Scientist: The target is a cold shock domain-containing protein from Actinomycetota.

Target sequence: MSSDLSASSTGVVTEFSDPSGLGVITDERGRQWPFHCVSLEDGTRTVEIGVRVSFVQGFRVARPEAVHIIRL

Starting minibinder: MSLEEKERIIRNAVEYVEEYGERYRDSVIGYVVPIVKEEGLLREDKLIEMFRRLGLRRAKEKGSKELAEIYEETVRRIRKLAQ

Modelled complex:
Amino acid sequence: MSSDLSASSTGVVTEFSDPSGLGVITDERGRQWPFHCVSLEDGTRTVEIGVRVSFVQGFRVARPEAVHIIRL
Amino acid sequence: MSLEEKERIIRNAVEYVEEYGERYRDSVIGYVVPIVKEEGLLREDKLIEMFRRLGLRRAKEKGSKELAEIYEETVRRIRKLAQ
């Protein structure tokens, strides 16, 4: 199958905690999406508050989360 | 929350550690432990032992002593918080 881009969302990183790698993306409609640093697609473990990102609305362990996070 | 839902969270946590634990050790532990707390599972001794047992089995299947250590450390932290 040729690659089809999955639907993605955009937002801004509004919270991030370095010790845990947990953060929050606030999307363009104001909805908040928790994320974990493992979902940063470039393999880095941290991201600065204020960075614009794209992401896929997904689910991890026990809750909906932003996954496949790409810095814009 | 039903027992089935609790067990599903435990299995998801096992898979999460298996997938990301070796690369993201401290971050993965720092993700899983708070979820166990937030979902009210800290004192669910049978479920925490299920997590440990399944995790150690996955680590053995992969031949990864590091992964086994990550599962054991995760359990130690859960049990410390449950005191």

All structures and outcomes here are computed predictions, untested by experiment.

What does N12H+D26N do to the binder?

Colleague: It is predicted to weaken binding sharply, with no reliable pose. The binder's Asn12, in its first helix, lies against the target's loop residue Val61 and hydrogen-bonds to its backbone, while Asp26 only grazes the target's Arg45. A histidine ring may not reproduce that bond, though the edits aren't tested separately.

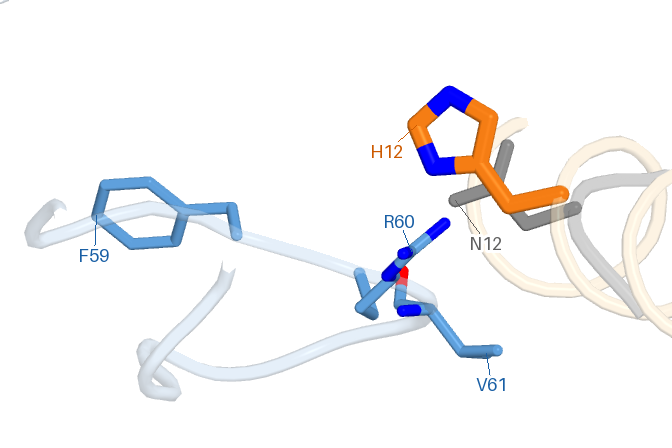
N12H near the target's Phe59, Arg60 and Val61, with the old side chain gray, the new one orange and target residues blue. Here and below, any dashes link polar atoms that lie close in one sampled model; only those that persist from model to model count as bonds in the text.

Scientist: And R25E+Y31N?

Colleague: That design is predicted to bind far worse, and its placement is uncertain. The binder's Arg25 has no steady contact, but Tyr31 rests against the target's Leu22, His36, Val61 and Glu65 and hydrogen-bonds to Glu65. Asparagine is probably too short to span that surface.

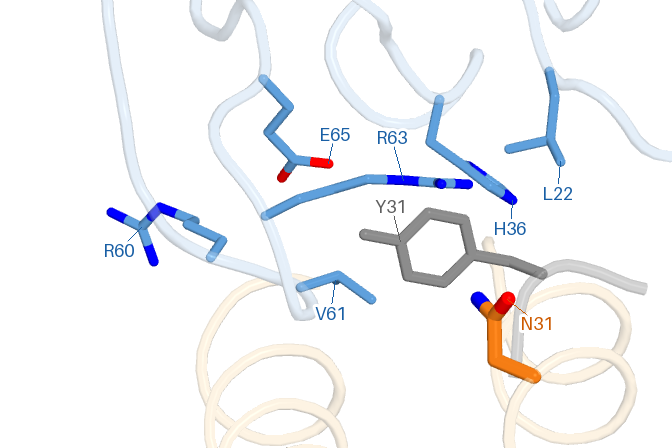
Y31N beside the target's Leu22, His36, Val61 and Glu65.

Scientist: What about Y31K?

Colleague: It is expected to reduce affinity greatly. Lysine could in principle pair with the target's Glu65, yet no convincing complex forms. A flexible, charged chain seems a poor substitute for tyrosine's flat ring and hydroxyl.

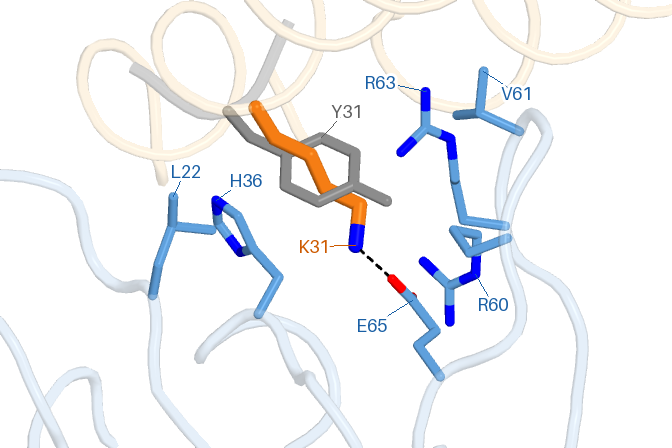
Y31K with the target's Leu22, His36, Val61 and Glu65.

Scientist: How does E18L fare?

Colleague: Much worse binding is predicted, without a dependable pose. The binder's Glu18 sits in the first helix with no lasting target contact, so the contacts don't explain this.

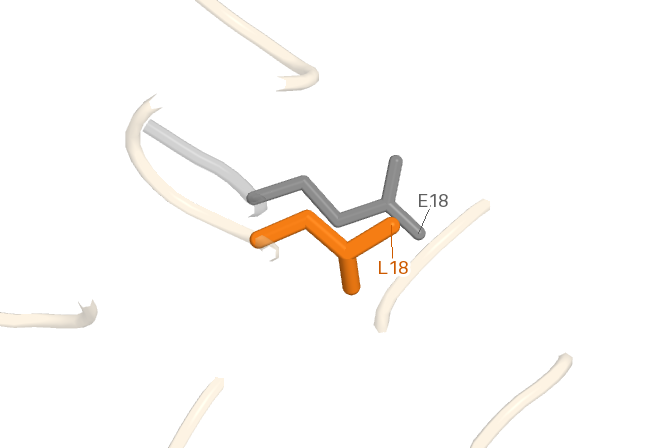
E18L overlaid on the parent's pose, with no target residue close enough to draw.

Scientist: What happens with N12W+E38V?

Colleague: The pair is predicted to weaken binding severely and leaves the pose unresolved. Tryptophan may be too bulky where the binder's Asn12 meets the target's Val61 backbone. The binder's Glu38 merely brushes the target's Arg63, but its replacement could also contribute.

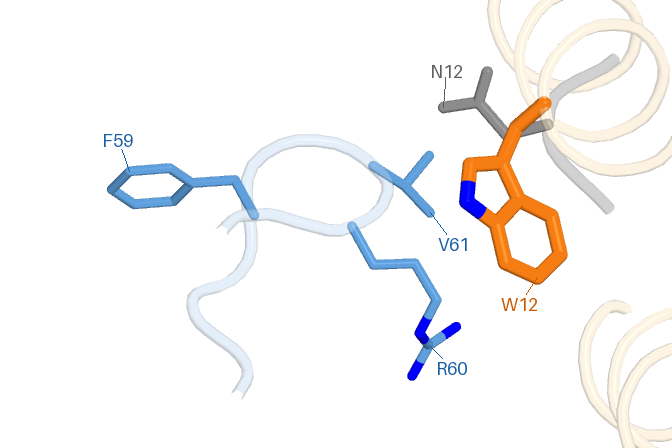
N12W near the target's Phe59, Arg60 and Val61.

Scientist: And I9K+E39L?

Colleague: This is expected to reduce affinity steeply, with no trustworthy placement. The binder's Ile9 and Glu39 both lie against the target's loop residue Ala62. Lysine brings a charge to that small nonpolar group and leucine changes the neighbouring shape, so either might disturb the fit.

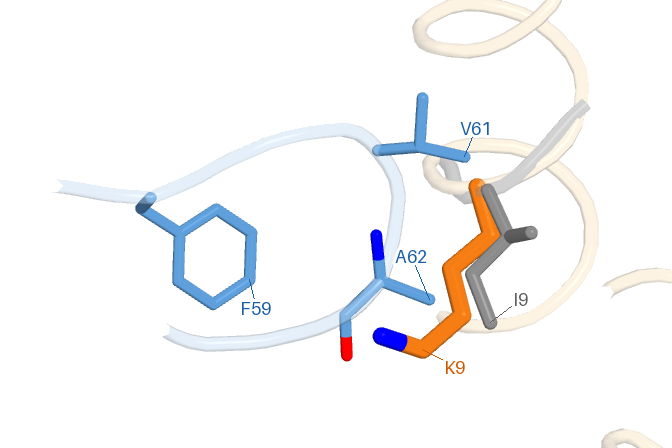
I9K overlaid on the parent's pose, near the target's Phe59, Val61 and Ala62.

Scientist: What comes of Y16D+Y31N?

Colleague: It is predicted to bind much worse, with no settled pose. The binder's Tyr16 hydrogen-bonds to the target's His36 and covers Val38, Arg60 and Val61. Shrinking both it and Tyr31 to short polar residues presumably strips out much of the buried surface.

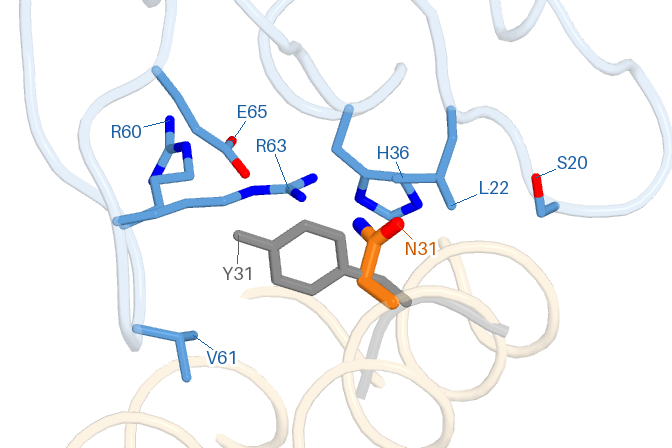
Y31N overlaid on the parent's pose, with the target's Leu22, His36, Val61 and Glu65.

Scientist: How about N12F+Y16W?

Colleague: These edits are predicted to weaken binding drastically, and the binder isn't placed reliably. Phenylalanine cannot make Asn12's side-chain hydrogen bond to the target's Val61, and tryptophan lacks Tyr16's hydroxyl. Larger rings may also crowd each other a helical turn apart.

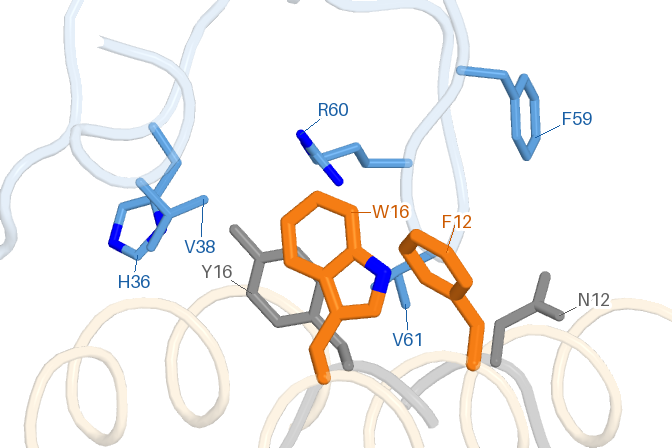
N12F and Y16W overlaid on the parent's pose, near the target's His36, Val38, Arg60 and Val61.

Scientist: And A13W+E38Y?

Colleague: The design is expected to lose a great deal of affinity, with its pose in doubt. The binder's Ala13 just reaches the target's Val61, as Glu38 does Arg63. Position 13 may lack room for a large ring, though neither edit is isolated.

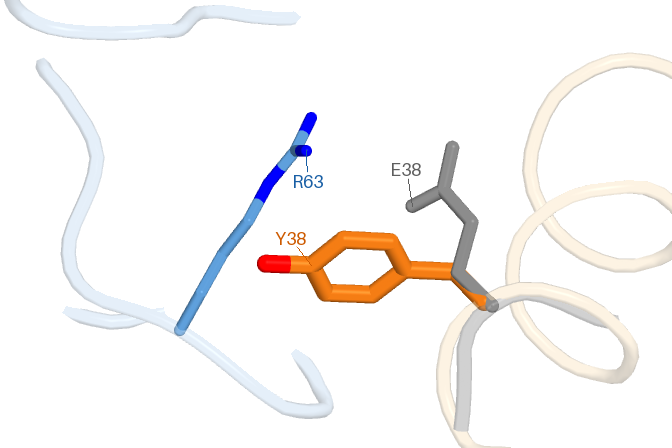
E38Y overlaid on the parent's pose, beside the target's Arg63.

Scientist: What does V36F do?

Colleague: It is predicted to strengthen binding, and the design becomes the parent sequence. Neither valine nor phenylalanine at this first-helix position touches the target steadily. The binder's Arg23 also comes close to the target's Arg45, which should be repulsive, so the contacts don't account for the gain.

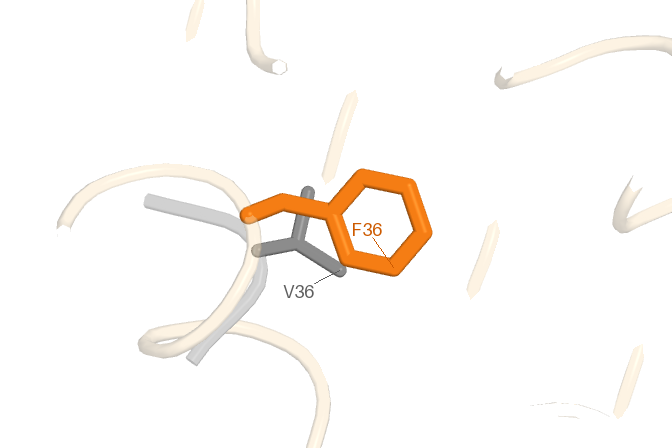
V36F, with no target residue close enough to draw.

Scientist: And A13K on that parent sequence?

Colleague: It is predicted to bind far worse, with no credible pose. Lysine puts a long, charged chain where the binder's Ala13 skims the target's Val61. Together with the tryptophan design, this suggests the position needs to stay small.

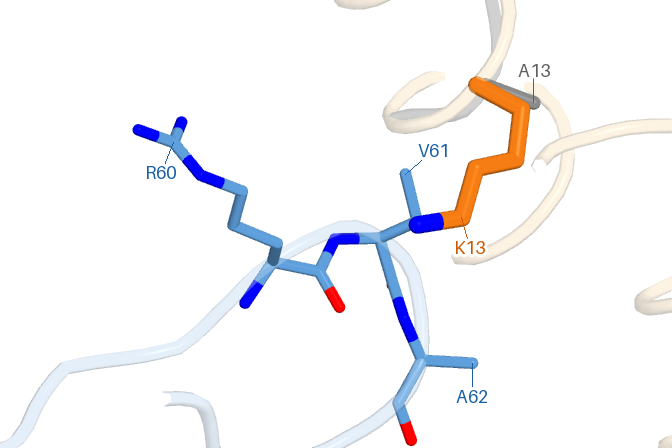
A13K overlaid on the parent's pose, near the target's Arg60, Val61 and Ala62.

Scientist: What about S27A+G30L?

Colleague: This is expected to enhance affinity greatly, and both edits join the parent sequence. The binder's Ala27 keeps Ser27's hydrogen bond to the target's His36, since it comes from the backbone. Gly30 hardly reaches the target's Leu22, whereas Leu30 settles against the target's loop residue Ser20. The binder's Arg23 also no longer sits near the target's Arg45. Added contact, less repulsion and two residues that favor a helix could all help, but their shares can't be separated.

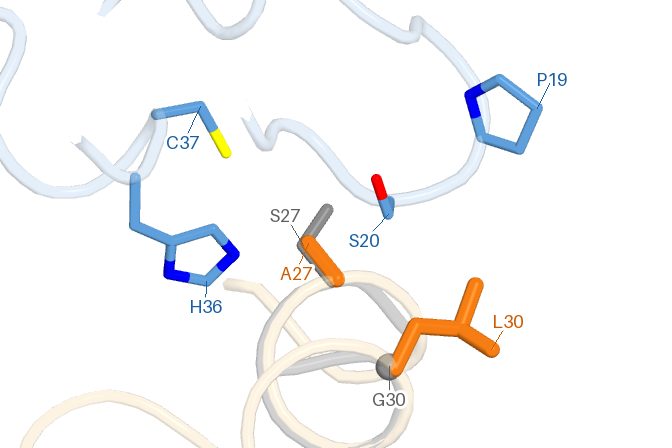
S27A and G30L with the target's Pro19, Ser20, His36 and Cys37.

Scientist: How does E39Q+D45T turn out?

Colleague: It is predicted to bind better, so both edits are carried forward. The binder's Gln39 lies against the target's Ala62 as glutamate does, and position 45, in the second helix, has no steady contact before or after. The binder's Tyr31 gains a hydrogen bond to the target's Arg60 backbone. Removing negative charges may subtly reseat the binder, though neither edit can be credited alone.

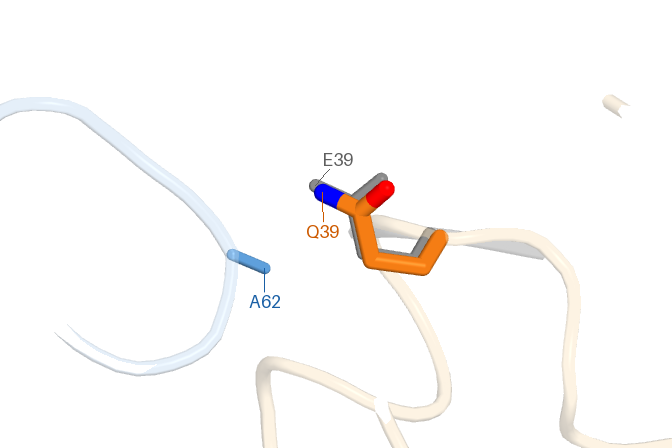
E39Q beside the target's Ala62.

Scientist: What does Y31K do in this parent sequence?

Colleague: Again it is predicted to weaken binding sharply, leaving no reliable pose. The binder's Tyr31 now hydrogen-bonds to both Glu65 and the Arg60 backbone of the target, and the accumulated edits apparently can't make up for losing it.

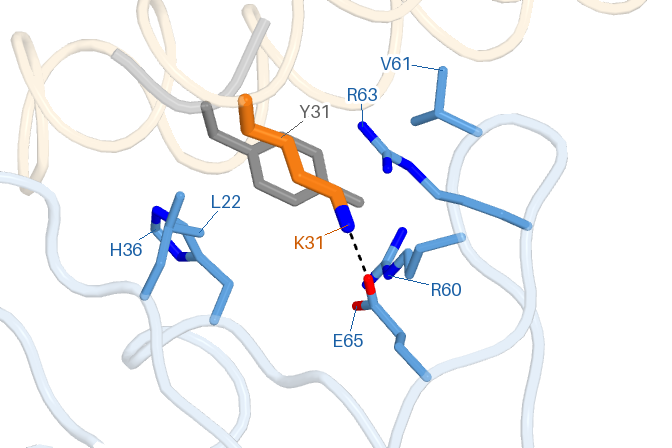
Y31K with the target's Leu22, His36, Arg60, Val61 and Glu65.

Scientist: And Y20F+Y31L?

Colleague: A large drop in affinity is expected, with placement uncertain. The binder's Tyr20 rests on the target's Val38 and Arg60 and hydrogen-bonds to Arg60. Both replacements are hydrophobic but lack a hydroxyl, which hints that nonpolar contact alone isn't enough, although losing the ring at 31 could also be responsible.

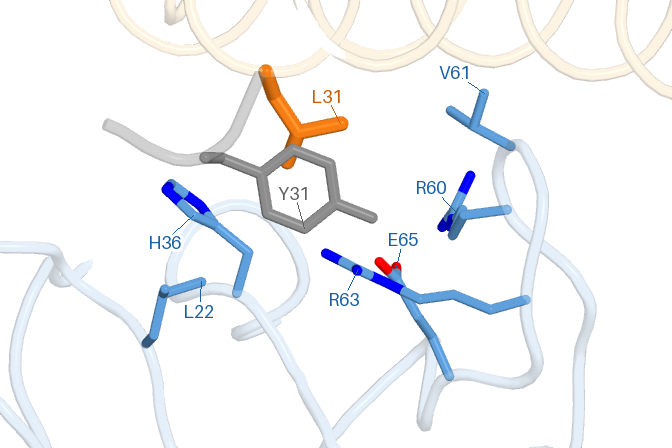
Y31L with the target's Leu22, His36, Arg60, Val61 and Glu65.

Scientist: What about Y24K+Y31W?

Colleague: That design is predicted to bind much worse and has no dependable pose. Lysine removes the binder's Tyr24 ring from Val38, in a target helix, and may be repelled by nearby Arg45. Tryptophan keeps position 31 aromatic, but is larger and lacks the hydroxyl. Either could cause the loss.

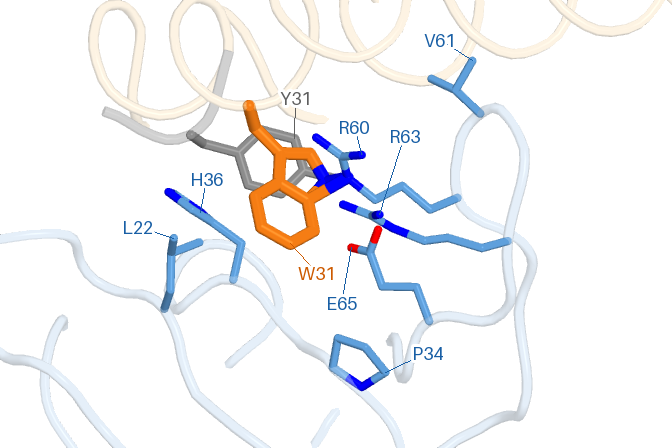
Y31W with the target's Leu22, His36, Arg60, Val61 and Glu65.

Scientist: Which design is best overall?

Colleague: The one carrying S27A+G30L+V36F+E39Q+D45T, which is predicted to bind far better than the start and has a confidently modelled interface.

Final sequence: MSLEEKERIIRNAVEYVEEYGERYRDAVILYVVPIFKEQGLLRETKLIEMFRRLGLRRAKEKGSKELAEIYEETVRRIRKLAQ

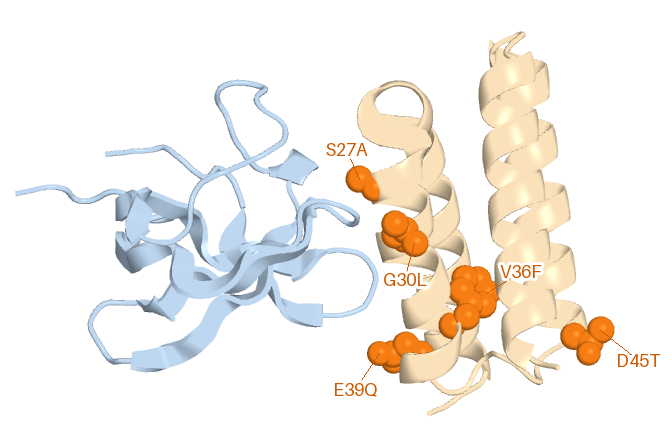
The final complex, with the target pale blue, the binder pale orange and side chains that differ from the start as orange spheres.

Scientist: So what does this target want from a binder?

Colleague: The predictions favor a helix presenting tyrosines at 16, 20, 24 and 31 to the target's Leu22, His36, Val38, Arg60, Val61 and Glu65. The rings supply surface, while Tyr16, Tyr20 and Tyr31 add hydrogen bonds. The evidence is clearest for Tyr31, since the others change only in pairs.

Around the target's Val61 and Ala62, they favor a compact hydrogen-bonding asparagine at binder position 12, a small alanine at 13, nonpolar Ile9 and Ile35, and neutral Gln39. Elsewhere, the binder's Ala27 offers its backbone to the target's His36, Leu30 covers Ser20, and Arg23 hydrogen-bonds to the Gly43 backbone.

The predictions argue against replacing the tyrosines, adding bulk at 12 or 13, or putting lysine against nonpolar patches. Binder positions without target contact need care too, since edits at 18 and 36 move predicted binding in opposite directions.